User: The target is the DNA binding domain-containing protein of a bacterial methylated-DNA-[protein]-cysteine S-methyltransferase, possibly just one domain of it. Where does this 93-residue minibinder sit on it?

Target: MSRDDDCVLILAVVRRIPRGRVATYGQVAAQAGFPKRPRLAGYALSHLPTGHDLPWHRVINAQGRPSFDPEGPAYRQQLQRLADEGVPNVDGRIDLARYRWQPQSSAPVLD

Starting binder: SKPKEFFSILKRLAKLFEKGDSEEDEEELGKLDEEFDEVAEELSEKEKKRVKKIARIGQDNKEEFNKLLNNLGVEIESDKMAETLLGLFRGFN

In silico complex, binder last:
């Protein structure tokens, strides 16, 4: 299995995250068949081509936050896109208990 | 220092991610992932804030990222390595 094939599986999971929900990097990796590999999900999302329509903004860290500089434009963009979908934050933290995507799994994803 | 170890392991992971997917590479990846988790667990709260700030700055500014890592003694060998390392960090808590 090539690294490119692994990324295809990761991005397929990301595409399924519904509007108004979020997933952690660890959750995305586990659902793609790579449990305990959140770094692979981070890698896949860092190489998206310009003009893609993948909902990268719906993937956050296990603390419920973007992985960008809080003073940077990507951080603000991610939170704004989530807010536009009805997913609020308090000082940059999203309430994972309320907004985490739960696609058929009853078990929490531990990151 | 622990921040240096943290980024040094991420650099080693980045090199393996840019190589092929041989069976030997997958075994080494597993060992490095475990080593990374151990070093990350040993960071103090101040050290965690520092490594997170450096990496988050890097997501928006690779030139500053490279400068900060060089100051730690971690040489970034190319823009591609910086991108790979920062992508791997995005999955870190």

Advisor: The site includes the target's helical residues R3, Y25, P38, R39, L40, Y43 and S46, along with loop residues such as R37, Q63 and S67 to P70. All structures and binding outcomes here are computed, not measured in a lab.

User: In the first round, would the binder swap F17→Y be expected to make binding weaker or stronger?

Advisor: Much stronger, most likely. In helix 1, F17 lies against the target's R3, L40 and Y43. Tyrosine keeps that packing and adds a backbone hydrogen bond with R3. A ring with a polar tip plausibly suits this partly greasy, partly charged patch. The variant becomes the incumbent, the best design so far, on which the next swap is made.

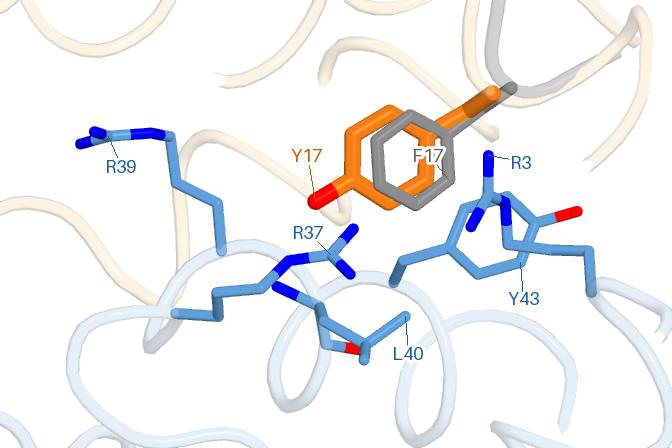
F17→Y, with the old side chain gray, the new one orange, and target R3, R37, R39, L40 and Y43 blue. Throughout, dashed lines are the polar contacts of just the one model drawn; some don't hold up in repeat predictions, and the text doesn't count them.

User: With G87→V, would the modelled binder hold the target more firmly?

Advisor: No, less firmly. G87 in helix 5 makes a backbone-to-backbone hydrogen bond with target Y43. Valine instead presses on target Y43 and S46, and the pose shifts: helix 2 gains contacts, but binder R56 and Q59 leave target F68. Glycine probably allows a closer approach, and it stays.

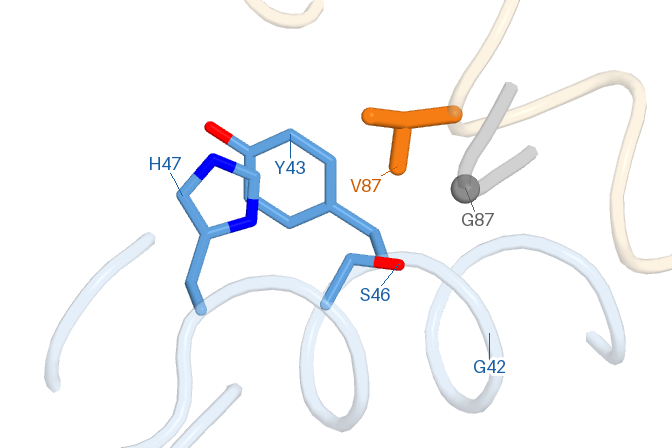
G87→V beside target G42, Y43, S46 and H47.

User: Is R90→S deleterious to binding?

Advisor: Yes, it is predicted to be severely so. R90, also in helix 5, stretches across the target's Y25, S46, S67 and F68. Serine keeps the backbone hydrogen bond to S67 but packs only against Y25. It seems too short to cover this surface.

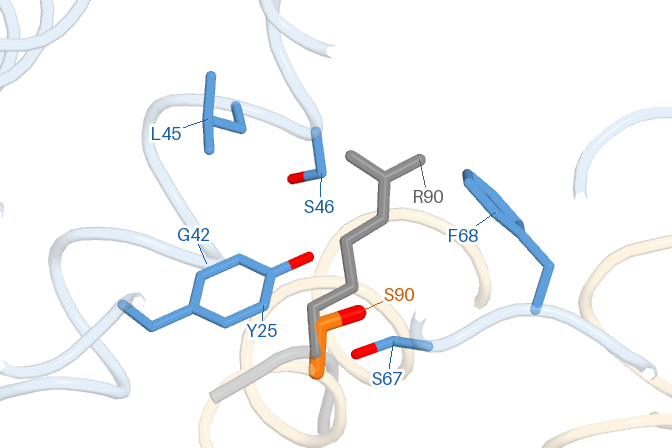
R90→S with target Y25, S46, S67 and F68.

User: In the model, does R90→F tighten or loosen the complex?

Advisor: It loosens it. Phenylalanine reaches the same target residues as arginine, so coverage alone is apparently not enough. Elsewhere, binder Y17 and E26 lose their polar links to target R3, which may contribute. The incumbent keeps R90.

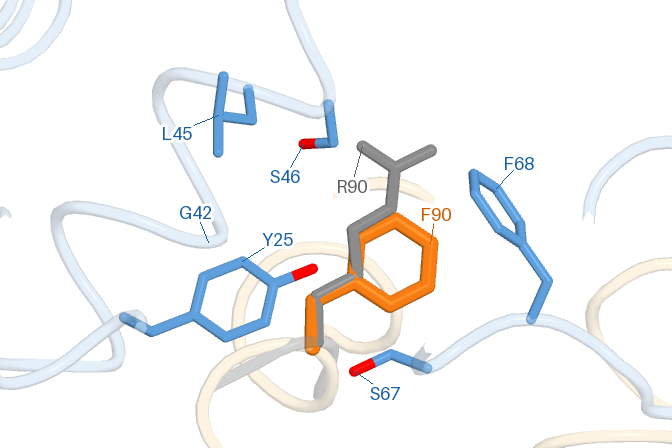
R90→F with target Y25, S46, S67 and F68.

User: Does L29→I give better affinity than the incumbent has?

Advisor: Yes, better predicted affinity. Leucine and isoleucine at this helix 2 position both merely graze the target's R3 and R37, so the contacts don't explain the gain. I29 joins Y17 in the incumbent.

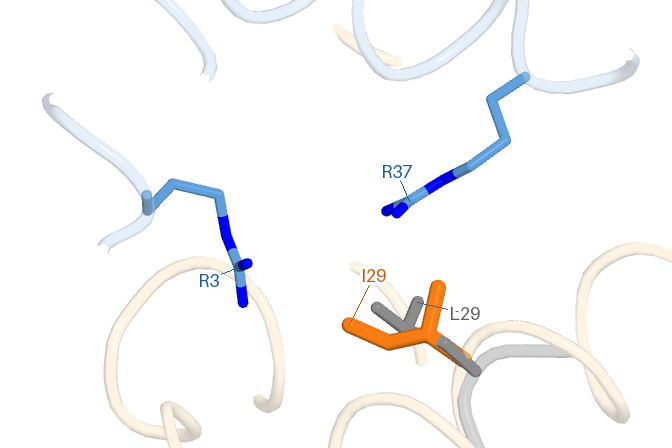
L29→I near target R3 and R37.

User: Is G91→W predicted to strengthen or weaken binding?

Advisor: To weaken it greatly. G91 in helix 5 only skims the target's Y25 and P38. Tryptophan rests on target Y25 and R39, while binder R56 loses target F68 and binder N93 moves from target A62 to S67. The large ring may crowd a closely fitting spot, so glycine remains.

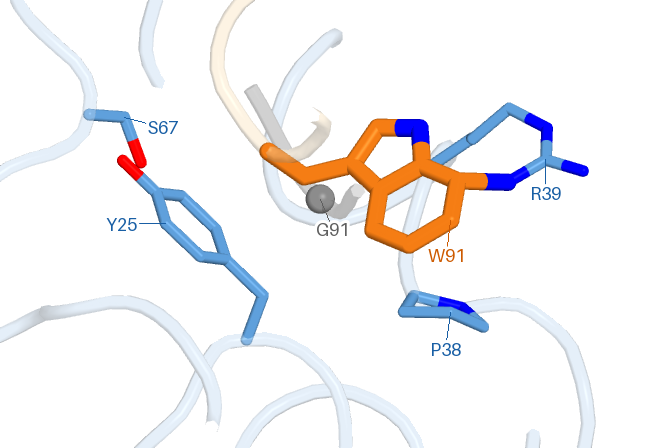
G91→W among target Y25, P38, R39 and S67.

User: Would the D37→P variant bind more weakly than the incumbent, or more strongly?

Advisor: Far more weakly, by prediction. D37 in helix 2 forms a salt bridge with target R39, whereas proline makes no lasting target contact. The missing charge is a likely cause, and proline can also distort a helix. D37 stays.

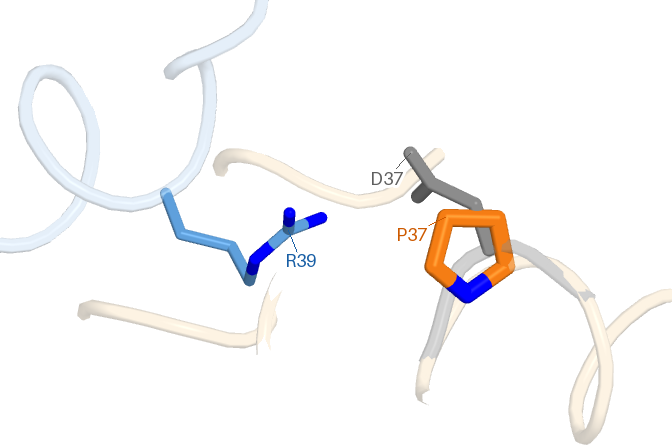
D37→P next to target R39.

User: With F36→H, would the binder grip the target more firmly?

Advisor: Yes, a firmer grip is expected. F36 in helix 2 leans on target R39. Histidine preserves that contact and adds a hydrogen bond to it, and binder F92 now meets R39 too. A compact polar ring appears to suit the arginine well enough to outweigh losses elsewhere, such as binder R56's contact with target F68. The incumbent now carries F17→Y/L29→I/F36→H.

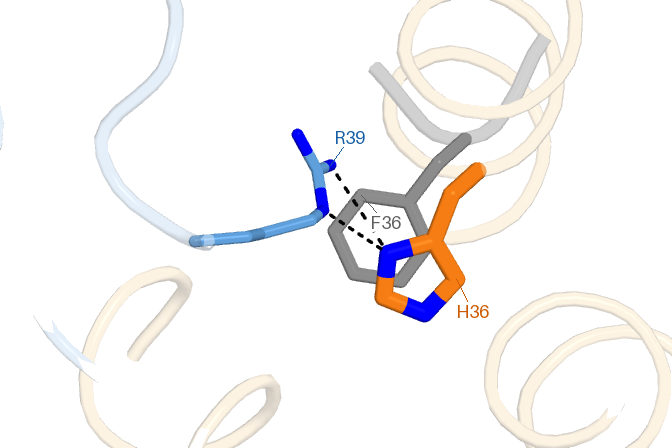
F36→H next to target R39.

User: Does D33→A harm binding?

Advisor: Yes, it is computed to be harmful. D33, a helical turn from binder D37, both lies against target R39 and forms a salt bridge with it. Alanine is uncharged and hardly reaches R39, which probably explains the decline despite a new hydrogen bond from binder T84 to target H47. The swap is dropped.

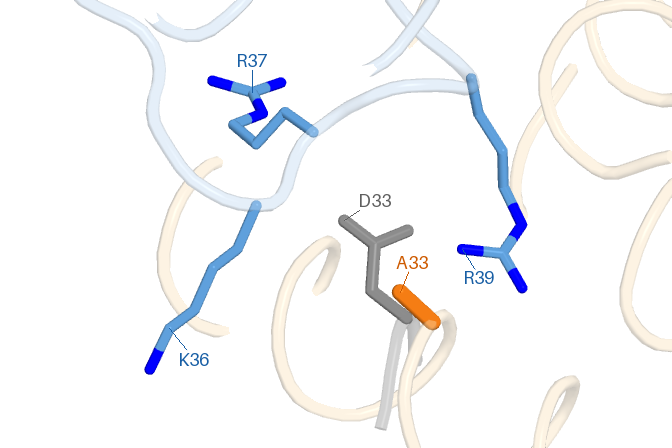
D33→A near target K36, R37 and R39.

User: Does H36→W tighten or loosen the modelled complex?

Advisor: It loosens it. Tryptophan still sits against target R39, but histidine's hydrogen bond is gone and binder F92 no longer packs there. Binder N93 gains contacts with target A62 and Q63, apparently too little to make up for the poorer fit around R39. H36 stays.

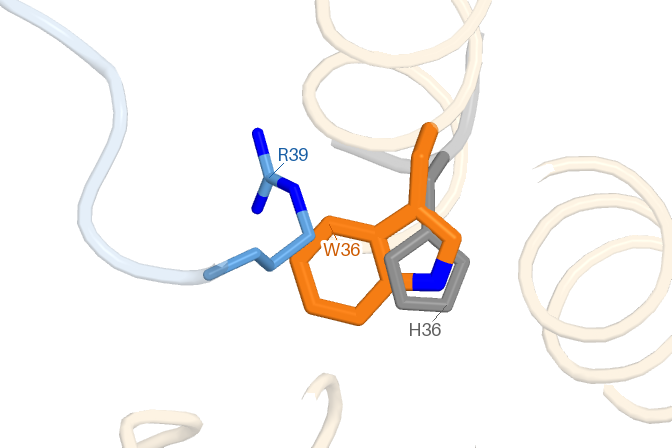
H36→W beside target R39.

User: Does D37→I improve on the incumbent's affinity?

Advisor: No, predicted affinity is far poorer. The salt bridge to target R39 gives way to a glancing touch, although binder K80 and T84 pick up target H47. Isoleucine fits a helix more easily than proline yet also fares badly, which points to the lost carboxylate as their shared problem.

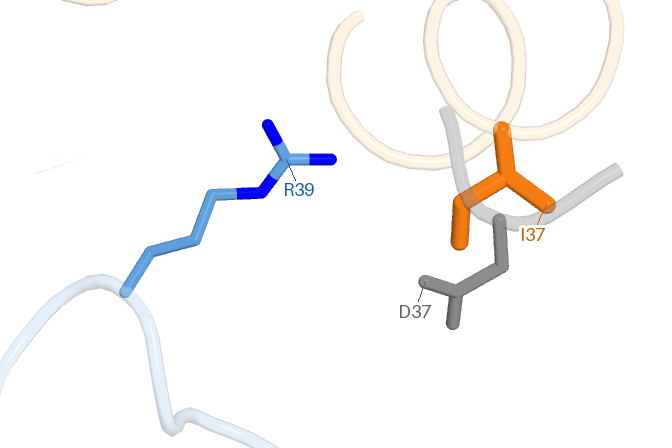
D37→I beside target R39.

User: Is L13→M expected to strengthen or weaken binding?

Advisor: Neither; predicted binding stays about the same. L13 in helix 1 just brushes target R39. The longer, flexible methionine settles against it, but binder D33 loses its own packing there, so the changes may cancel. The incumbent keeps leucine.

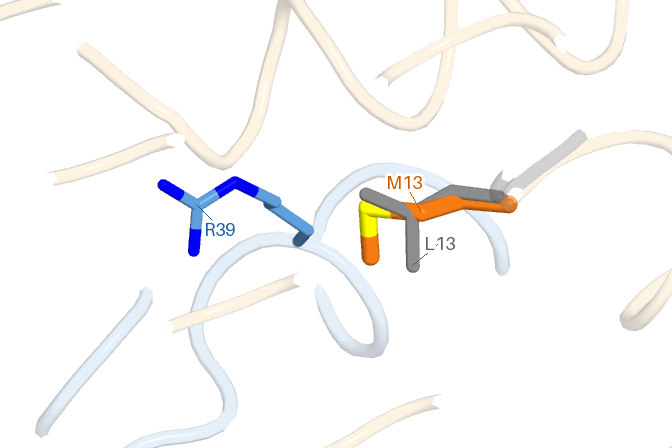
L13→M near target R39.

User: Would R56→K make binding weaker or stronger?

Advisor: Probably neither; the predictions are roughly equal. R56 in helix 3 rests against target D69 and forms a salt bridge with it. Lysine still touches D69 but pairs with target E71 instead. Either positive side chain seems to serve beside this acidic stretch, and R56 stays.

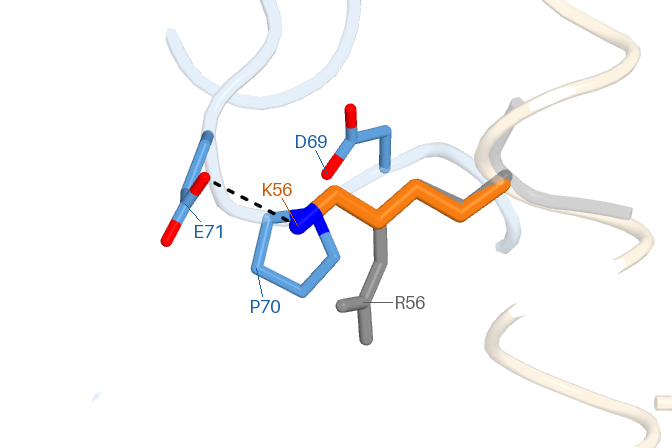
R56→K with target D69, P70 and E71.

User: With H36→D, would the binder hold on more firmly?

Advisor: No, its predicted hold is far weaker. Histidine packs and hydrogen-bonds with target R39, but the aspartate variant cannot be placed reliably on the target, so its contacts are unknown. An acid beside arginine sounds attractive, yet it removes the ring and adds negative charge near binder D33 and D37. Either might be the trouble.

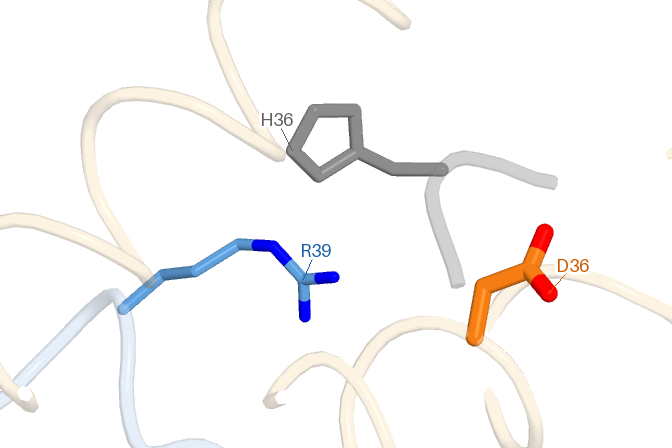
H36→D near target R39, with the variant laid onto the incumbent's pose.

User: Is Q59→E deleterious to binding?

Advisor: No, it is predicted to be neutral. Q59 in helix 3 contacts target F68 and D69 and hydrogen-bonds to D69's backbone. Glutamate scarcely touches either, while binder L16 and G20 gain backbone hydrogen bonds to target R3. Those may offset the loss, or the glutamine's contacts may matter little. The incumbent is unchanged.

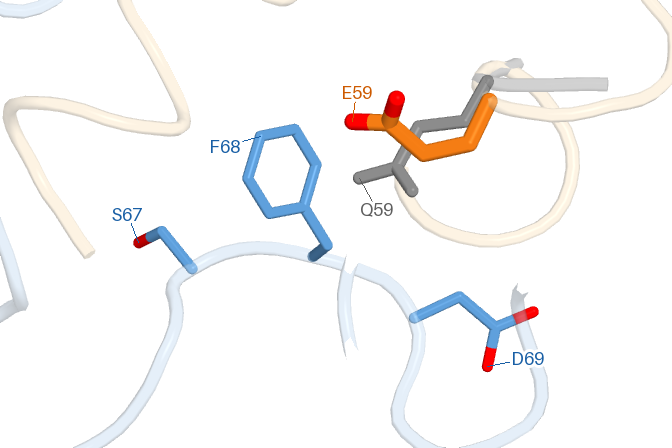
Q59→E with target S67, F68 and D69.

User: In the model, does G91→V tighten or loosen the complex?

Advisor: It loosens it. Valine packs against the target's Y25, P38 and R39, which glycine only grazes, but binder Q59 loses its contact with target F68 and its hydrogen bond to target D69. As with tryptophan, filling this space seems to unsettle contacts elsewhere, so G91 is kept.

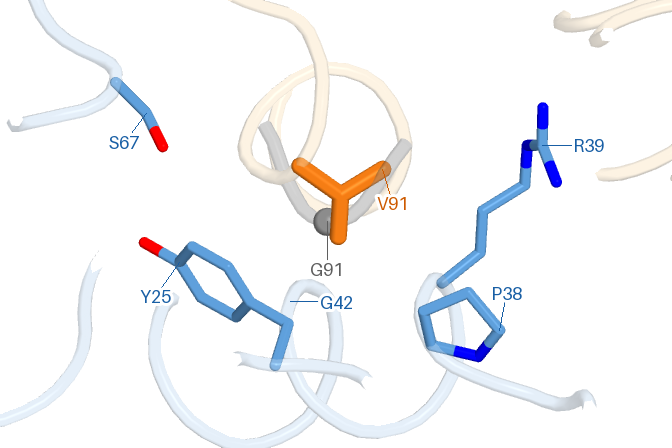
G91→V among target Y25, P38, R39, G42 and S67.

User: Does Q59→Y give better affinity than the incumbent has?

Advisor: No, computed affinity is about equal. Tyrosine keeps the contact with target F68 and gives up those with target D69, while binder R56 regains F68. Together with the glutamate result, this suggests that Q59's hydrogen bond is dispensable. The swap is not carried forward.

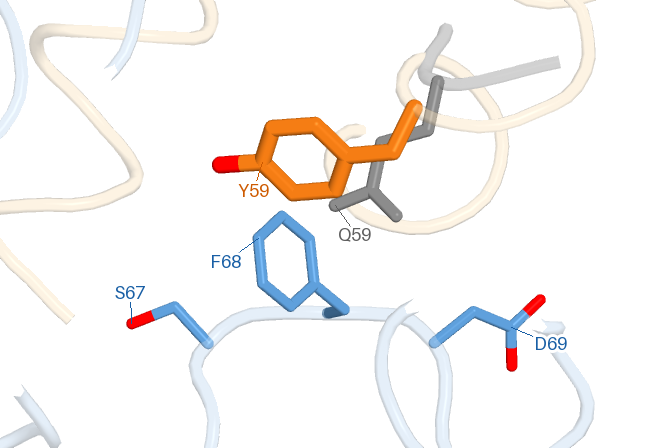
Q59→Y with target S67, F68 and D69.

User: Is H36→E predicted to strengthen or weaken binding?

Advisor: To weaken it sharply. No trustworthy pose emerges, so there is no telling what replaces histidine's packing and hydrogen bond with target R39. Glutamate reaches farther than aspartate and also does badly, suggesting that the problem is the charge or the missing ring rather than length. H36 stays.

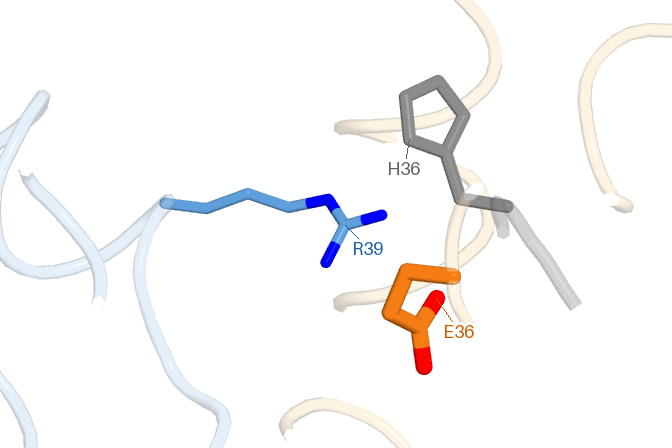
H36→E near target R39, with the variant laid onto the incumbent's pose.

User: Which design comes out best overall?

Advisor: The F17→Y/L29→I/F36→H variant, which is predicted to bind far better than the start and has a confidently modelled interface.

Its sequence: SKPKEFFSILKRLAKLYEKGDSEEDEEEIGKLDEEHDEVAEELSEKEKKRVKKIARIGQDNKEEFNKLLNNLGVEIESDKMAETLLGLFRGFN

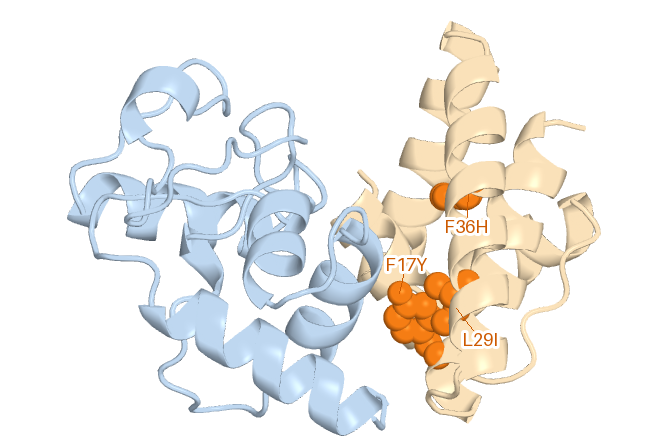
The whole final complex, with the target pale blue, the binder pale orange, and binder Y17, I29 and H36 as orange spheres.

User: What does this target want from a binder?

Advisor: Above all, the predictions favor surrounding target R39. The binder does this with aspartates at 33 and 37 for salt bridges, a compact hydrogen-bonding ring, histidine, at 36, and packing from L88 and F92, though no round tests that pair.

They also favor tyrosine at binder position 17, against target R3, L40 and Y43, and a long arginine at 90, against target S67 and F68. Isoleucine is preferred to leucine at 29 for no evident reason, while 13, 56 and 59 tolerate the swaps tried.

The changes to avoid in the binder are removing the acid at 33 or 37, putting an acid or tryptophan at 36, trading R90 for serine or phenylalanine, and adding bulk at G87 or G91, where helix 5 appears to need room to lie close to the target.